Researcher: The target is a DUF2750 domain-containing protein from Acinetobacter, possibly just one domain of it.

Its sequence is: MTIDQKELETILLLDAEDRNEFFFDQISETGLVWGLCGEGWASFLDDAQGIQLFPIWSDQELAEVNAKGEWEGFEGKSFTLQQFVEELIPELLQANMQLSIFKIPADSGFIAHPEVLSKRLASKFAS

The starting design, a 64-residue minibinder, is: MTREEMRAVIREFVERLRERLGDDERRIVFVFVYPDRIRVELGGHWLEIDLDGNYRVNFLREER

Computed backbone of the complex, before any changes:
Amino acid sequence: MTIDQKELETILLLDAEDRNEFFFDQISETGLVWGLCGEGWASFLDDAQGIQLFPIWSDQELAEVNAKGEWEGFEGKSFTLQQFVEELIPELLQANMQLSIFKIPADSGFIAHPEVLSKRLASKFAS
Amino acid sequence: MTREEMRAVIREFVERLRERLGDDERRIVFVFVYPDRIRVELGGHWLEIDLDGNYRVNFLREER
Repeated sequence: MTIDQKELETILLLDAEDRNEFFFDQISETGLVWGLCGEGWASFLDDAQGIQLFPIWSDQELAEVNAKGEWEGFEGKSFTLQQFVEELIPELLQANMQLSIFKIPADSGFIAHPEVLSKRLASKFAS
Repeated sequence: MTREEMRAVIREFVERLRERLGDDERRIVFVFVYPDRIRVELGGHWLEIDLDGNYRVNFLREER
């Protein structure tokens, strides 16, 4: 419950680059990365590049904006940064998937390679 | 079939696959939802099921 409705509307108007920056600012503060989860974790194919993507968000409310249409009934669920790096990233590499950072219904968000992101997070947030 | 019914089939598929393979419950299940079908992947194995209830599976081959 970290984002109120007025903030949410403002954040959703940002372009993908600004949403990407917001994502990193938020996870550095909270230590959590959110996805959408039902019977398994929501994923999608980026038609333009033919790349399978795993969408992530910095906040539950932002993830759940996307729980519509094809992802109706999915709920926000979090990884700690440790779980994200140690559990999710290896699975993404094995599956040849990349990450979609802060997707909204209108676009696929900022696309990031899991290995690059993992190294960035490990070096920046290691304790 | 409805999306709710497809999701129930997917739950059963994931349960059975984990039992069959002895996989750690922590393994990530990926769910790709398309307008006309759902695809579920676990450890490289996959299931697709369409709105007509037809489905296809693929299991990775094992070496002996």

What does the site look like?

Modeller: The structures and binding changes here are all computed, with no measurement to confirm them. The target offers an exposed backbone stretch from G40 to S43, hydrophobic residues such as W41, F54, L88, L92 and M97, and several glutamates. The binder meets these with its first helix, its first strand and the loop between them.

Researcher: Assuming the binder variant R11→K + F30→V + V31→S + V33→F were built, would it bind better than the start?

Modeller: Probably not; it is predicted to fall far short. In the start, binder F30 nestles among target F54, L92, A95 and M97, while binder V31 lies against target G40 and F74. The variant has no reliable pose, so lost hydrophobic packing is only a plausible explanation. The start remains the working design.

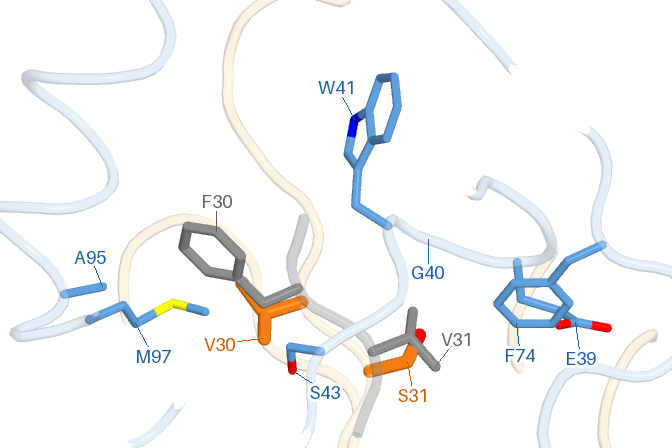
V31→S and F30→V near target G40, W41, F74 and M97, with old side chains gray, new ones orange and target residues blue. Throughout, dashed lines are the polar contacts of just the one model drawn; the text goes by what most predictions agree on, which may be fewer bonds.

Researcher: What's the verdict on I10→V + V29→P + Y55→R?

Modeller: Favourable: predicted binding improves, and this becomes the working design. Binder V10 still touches target E39, and the proline, like the valine it replaces, rests on target G40 and makes a backbone hydrogen bond to target W41. Binder position 55 has no lasting contact either way. Proline might stiffen the loop usefully, but its share isn't isolated.

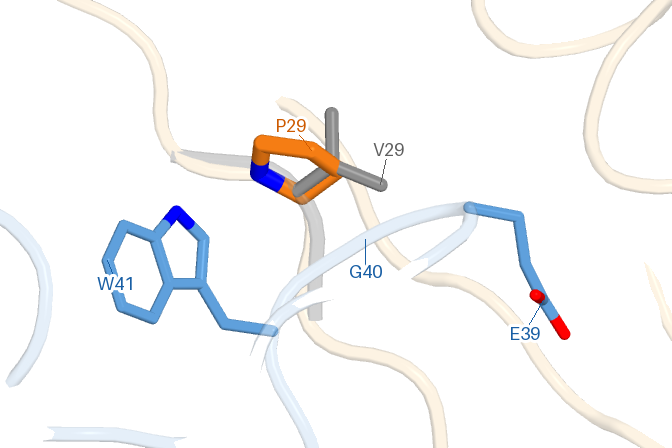
V29→P beside target E39, G40 and W41.

Researcher: How would R7→D + R27→L + I28→L + Y34→E change the binder's engagement with the target?

Modeller: It leaves predicted engagement about unchanged, so it isn't adopted. Binder D7 puts a like charge near target E39, where arginine forms a salt bridge. Binder L27 gives up a salt bridge to target E91 but lies against target W41, F79 and L88, largely taking over as binder position 28 loosens. That substitute packing may offset the losses.

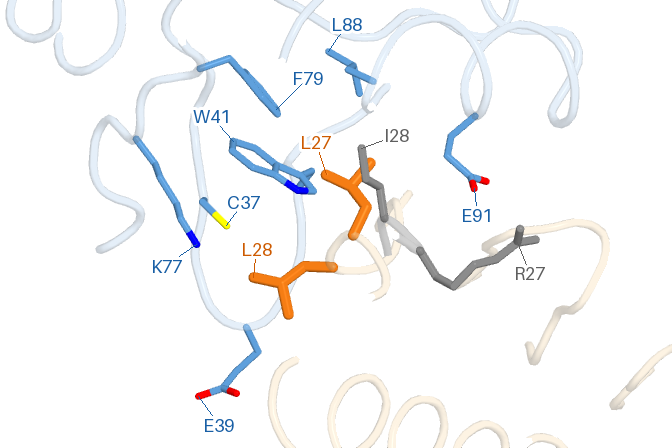
I28→L and R27→L with target W41, F79, L88 and E91.

Researcher: What happens to affinity when E25→L + R27→F + F30→L + V31→E is introduced?

Modeller: Predicted affinity falls steeply, and the working design stands. Binder L30 retains only target F54 among the phenylalanine's partners, and binder F27 loses the salt bridge to target E91. Binder E31 adds hydrogen bonds to the backbone of target E39 and G40, apparently too little compensation.

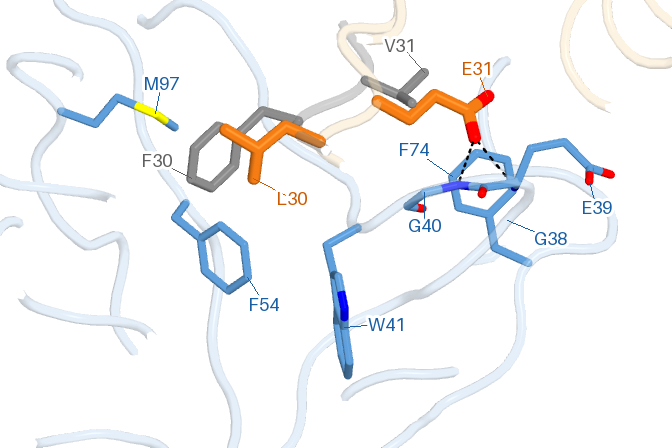
V31→E and F30→L with target E39, G40, F54 and M97.

Researcher: Would V9→L + R16→L + I28→P + E41→D be considered affinity-maturing?

Modeller: No, it severely erodes computed affinity and is set aside. Binder position 28 loses its hold on target W41, L88 and E91, the binder shifts, and its D41 ends up near the like-charged target E91. Proline may distort the loop at this position, besides removing isoleucine's hydrophobic reach.

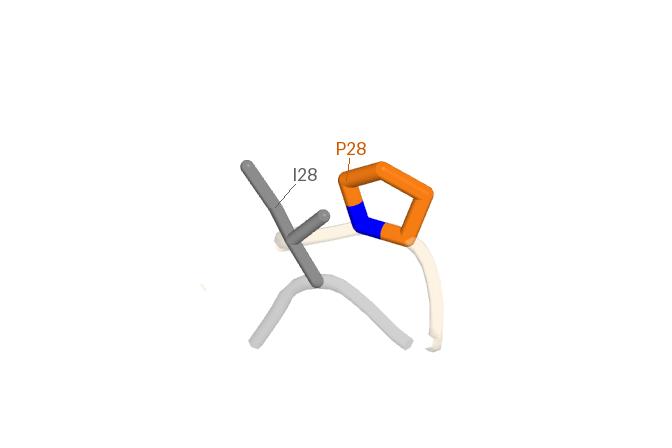
I28→P, with the old binder laid onto the new pose and no target residue near enough to draw.

Researcher: Assuming V14→A + E15→R + P29→F + E41→D were built, would it beat the working design?

Modeller: Probably not; predicted binding is much weaker, so nothing carries forward. Binder F29 keeps the backbone bond to target W41 but no longer rests on target G40, and binder R27 loses its salt bridge. A bulky ring may fit poorly so close to the target's backbone.

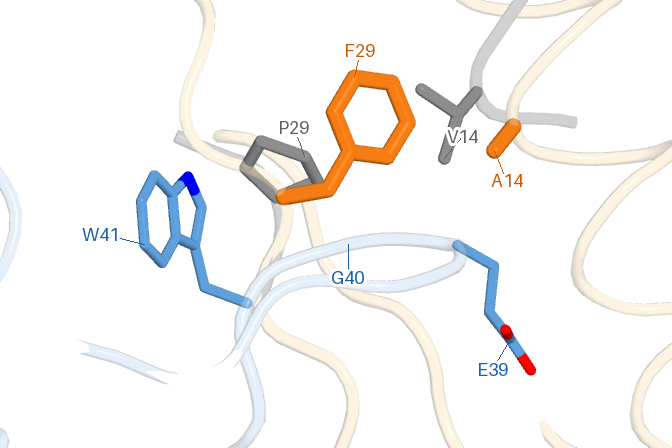
P29→F and V14→A near target E39, G40 and W41.

Researcher: What's the verdict on F32→G + Y34→F + E41→D?

Modeller: Unfavourable, with far weaker predicted binding, and the variant is dropped. Binder F32 normally covers target S43, F44, Q52 and M97. Glycine removes that ring and tends to destabilize strands. Both could matter, though the complex is too uncertain to describe new contacts.

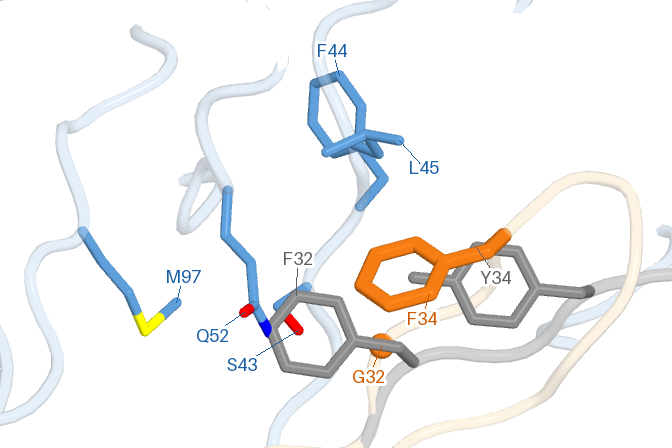
F32→G and Y34→F with target F44, L45, Q52 and M97.

Researcher: How would R26→K + F30→Y + F32→L + Y34→F change engagement?

Modeller: It greatly weakens modelled engagement, so the working design stays. No trustworthy pose emerges. The mutations look conservative, but binder Y30 would bring a hydroxyl to the mostly nonpolar patch around target F54 and L92, and binder L32 would offer target F44 less surface than a ring does.

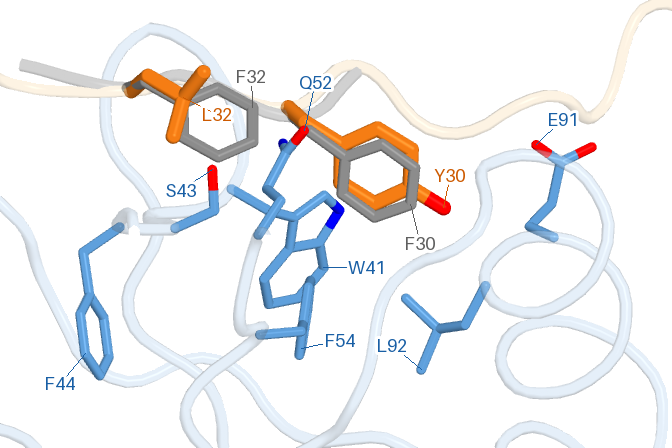
F30→Y and F32→L with target F44, Q52, F54 and L92.

Researcher: What happens to affinity with P29→K + V31→L + F32→S?

Modeller: Affinity is expected to fall sharply, and these aren't kept. Binder positions 29 and 31 retain their backbone bonds, but binder S32 trades broad aromatic packing for a hydrogen bond to target S43. Binder R27's salt bridge also disappears. Backbone pairing seems insufficient without side-chain support.

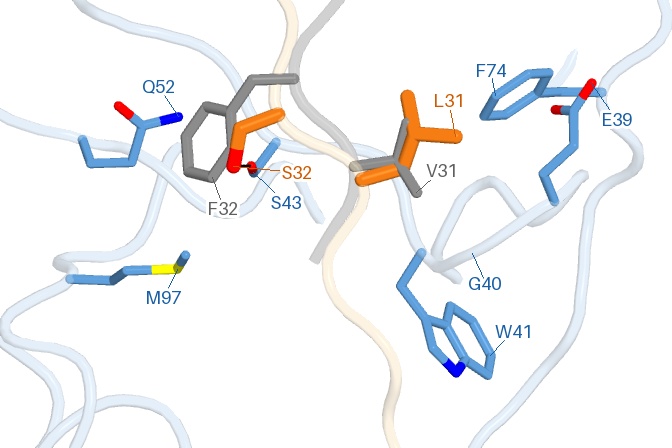
V31→L and F32→S with target G40, S43, Q52 and M97.

Researcher: Would R26→H + G43→A + F59→L + R61→P count as affinity-maturing?

Modeller: Yes, it raises predicted affinity and becomes the working design. None of the new residues steadily touches the target, and the old binder R26 only grazes target E91. Neighbouring binder R27 gains a hydrogen bond to target Q94. An indirect effect on loop shape is possible, but the contacts don't identify the mutation responsible.

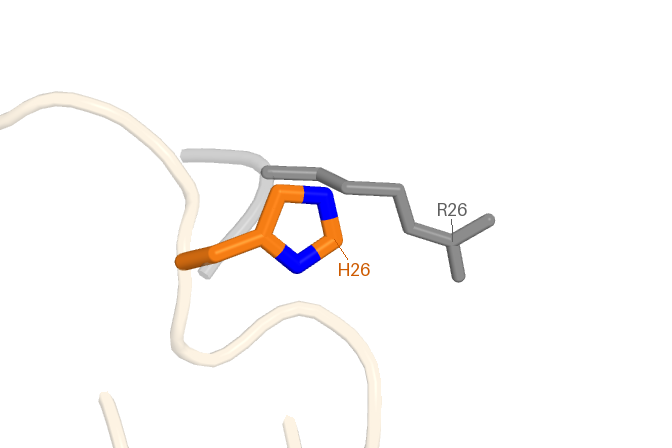
R26→H, with no target residue close enough to show.

Researcher: Assuming R7→Y + R27→Q + I28→T + P35→G were built, would it outdo that new working design?

Modeller: Probably not; computed binding is far poorer, so it is discarded. Binder Y7 and Q27 lose the arginines' salt bridges to target E39 and E91, respectively. Binder T28 still touches target W41 and hydrogen-bonds to target E91, but leaves target F79 and L88. A small polar residue probably serves that greasy surface poorly.

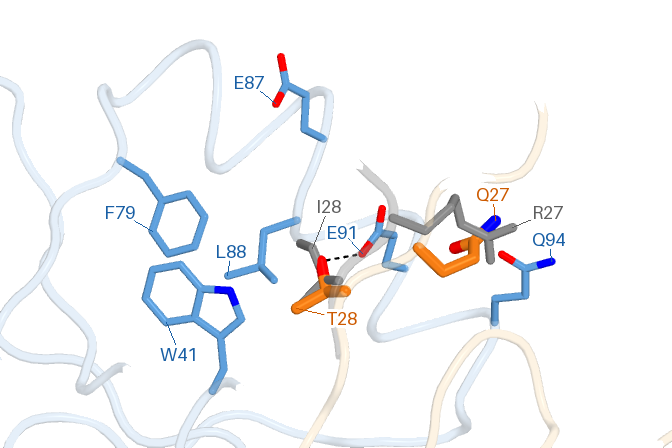
I28→T and R27→Q with target W41, F79, L88 and E91.

Researcher: What's the verdict on R3→K + V10→I + P29→I + R64→K?

Modeller: Unfavourable: predicted binding is much weaker, and the working design holds. The contacts don't explain it. Binder I10 and I29 keep their predecessors' partners, and binder K3 even gains a salt bridge to target E72.

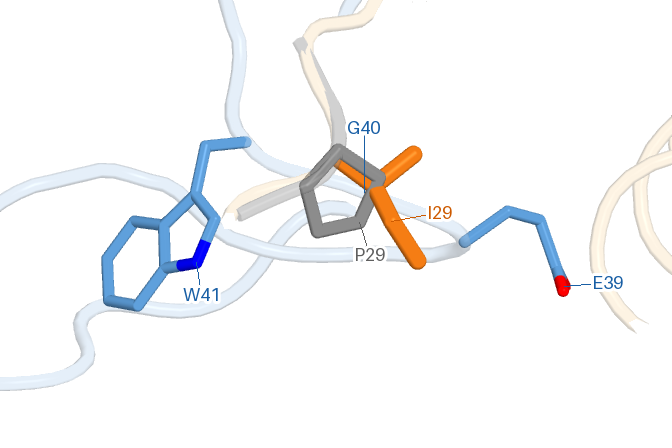
P29→I beside target E39, G40 and W41.

Researcher: How would R27→Y + P29→L + F32→Y + L59→A alter engagement?

Modeller: It weakens predicted engagement and isn't retained. Binder Y27 loses arginine's links to target E91 and Q94. Binder Y32 still reaches target Q52 and M97 but lets go of S43 and F44, perhaps because the hydroxyl repositions the ring. Binder L29 keeps proline's contacts.

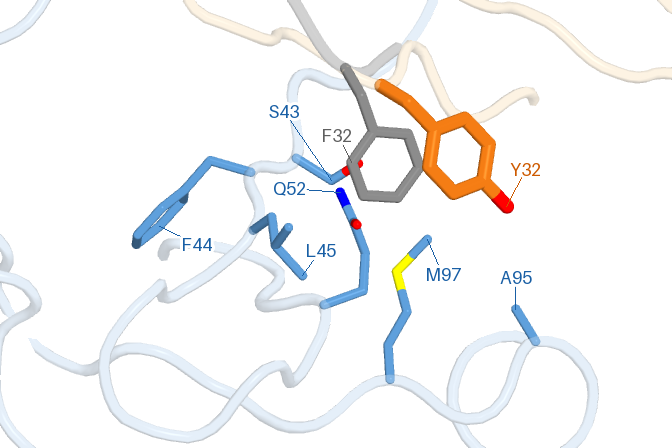
F32→Y with target S43, F44, Q52 and M97.

Researcher: What happens to affinity when R3→V + R27→M + F30→V + V33→A goes in?

Modeller: Computed affinity drops a long way, leaving the working design in place. The variant can't be placed with confidence. Methionine cannot reproduce binder R27's salt bridge, and valine is probably too short to span target F54, L92 and M97 as binder F30 does.

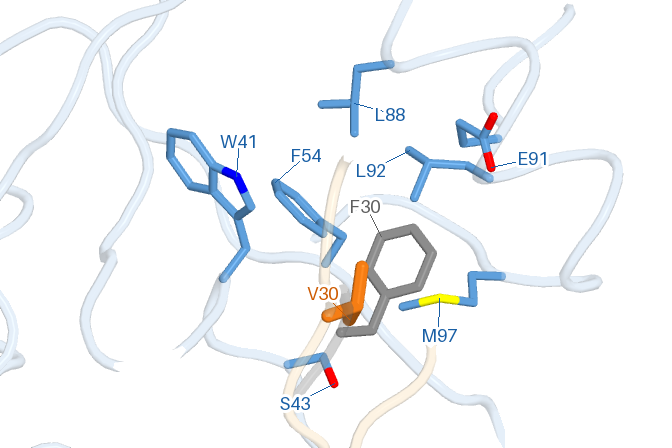
F30→V with target W41, F54, L92 and M97.

Researcher: Would A8→E + V14→A + E41→D + L59→F mature affinity?

Modeller: No, it erodes predicted affinity heavily and is left behind. These positions at most brush the target, before or after. Elsewhere, binder R27 loses target Q94 and binder I28 loses target F79, though other contacts appear. The cause is unclear; the binder's own fold may be disturbed.

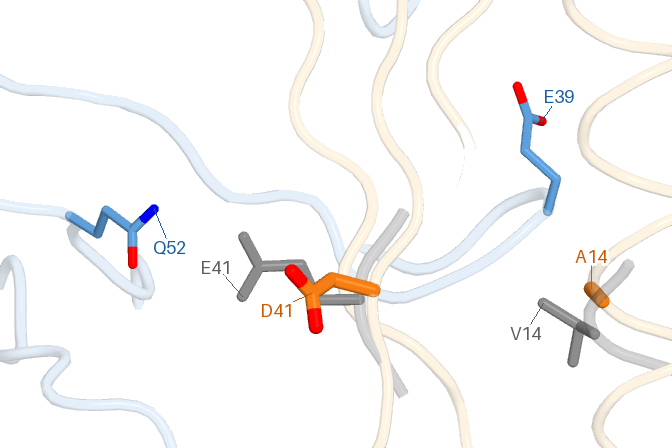
V14→A and E41→D with target E39 and Q52.

Researcher: Assuming R7→L + H26→R + P29→A + E63→L were built, would it beat the working design?

Modeller: Most likely, yes; predicted binding improves, and it takes over as the working design. Binder R26 forms a salt bridge with target E87, where histidine has no steady partner. Binder A29 keeps the backbone bond to target W41, and binder I28 gains one from its backbone to target E91. Binder L7 still touches target E39 but loses arginine's polar bonds, while binder R3 picks up the backbone of target E70 and E72. Together, the gains seem to outweigh the losses.

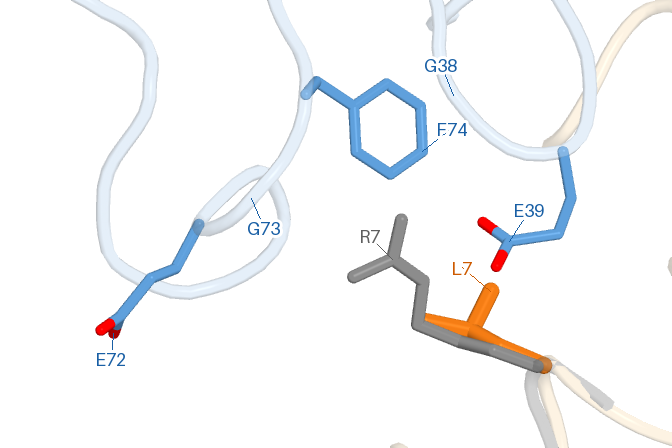
R7→L with target E39, E72 and F74.

Researcher: What's the verdict on L7→P + V14→T + R27→H + A29→R?

Modeller: Unfavourable, with far weaker modelled binding, so it isn't taken up. The binder sits differently: its H27 lacks the links to target E91 and Q94, and its R29 lacks the backbone bond to target W41. Proline may disrupt the helix, and the long arginine may crowd the backbone pairing.

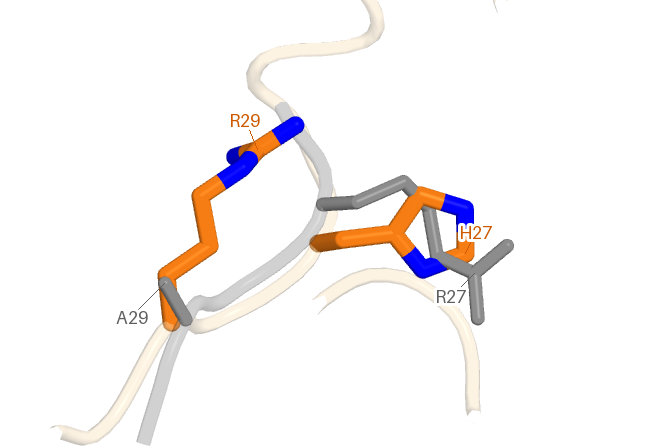
R27→H and A29→R, with the old binder overlaid on the new pose and no target residue within drawing range.

Researcher: How would V10→F + R26→E + V33→Q + E41→D change engagement?

Modeller: It is predicted to weaken engagement greatly, so the working design is unchanged. Binder Q33 touches target E70 just as valine does, but binder E26 loses the salt bridge to target E87, and binder F32 slips off target F44. Reversing a charge beside an acidic surface plausibly contributes.

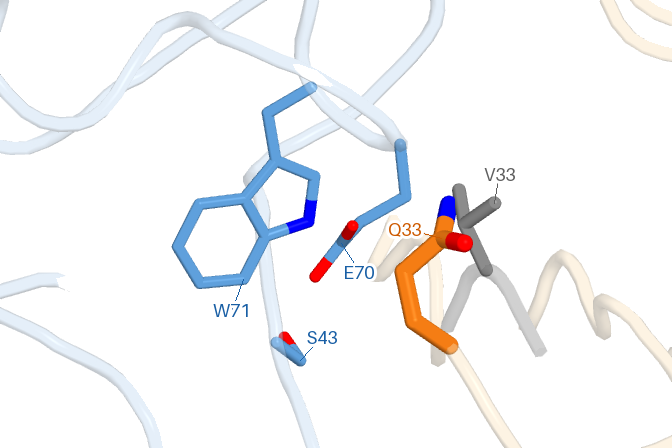
V33→Q with target S43, E70 and W71.

Researcher: Which design comes out best overall?

Modeller: The one differing from the start by R7→L + I10→V + V29→A + G43→A + Y55→R + F59→L + R61→P + E63→L, with binder position 26 back at arginine. It is predicted to bind far better than the start, with a confidently modelled interface.

Its sequence is: MTREEMLAVVREFVERLRERLGDDERRIAFVFVYPDRIRVELAGHWLEIDLDGNRRVNLLPELR

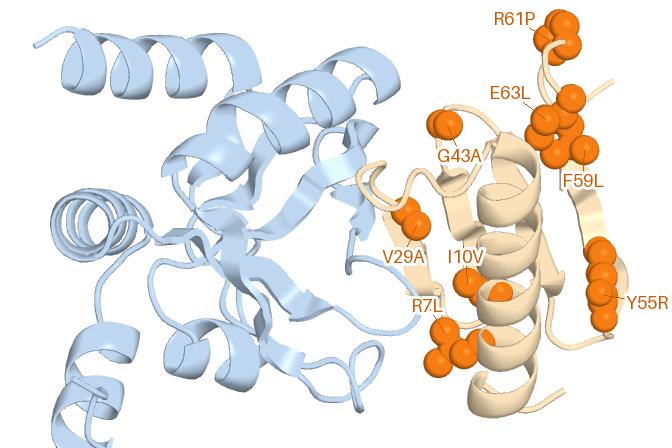
The whole final complex, with the target pale blue, the binder pale orange and side chains that differ from the start as orange spheres.

Researcher: So what does this target want from a binder?

Modeller: The predictions favour backbone pairing between binder positions 29 and 31 and target W41 and S43, flanked by hydrophobic side chains. Binder I28 covers target W41, F79 and L88; binder F30 meets target F54, L92, A95 and M97; and binder F32 lies over target F44 and Q52. The best designs have compact alanine or proline at binder position 29 and valines at 31 and 33. At the edge, they favour arginines at binder 26 and 27, facing target E87 and E91, whereas binder position 7 can do without a positive charge.

The predictions disfavour replacing either phenylalanine, even with tyrosine, putting proline or a polar residue at binder 28, or adding bulk at 29. Every variant with binder E41→D or a replacement for binder V14 also fares much worse, despite little direct contact. Because the mutations always come in groups, each of these preferences remains an inference.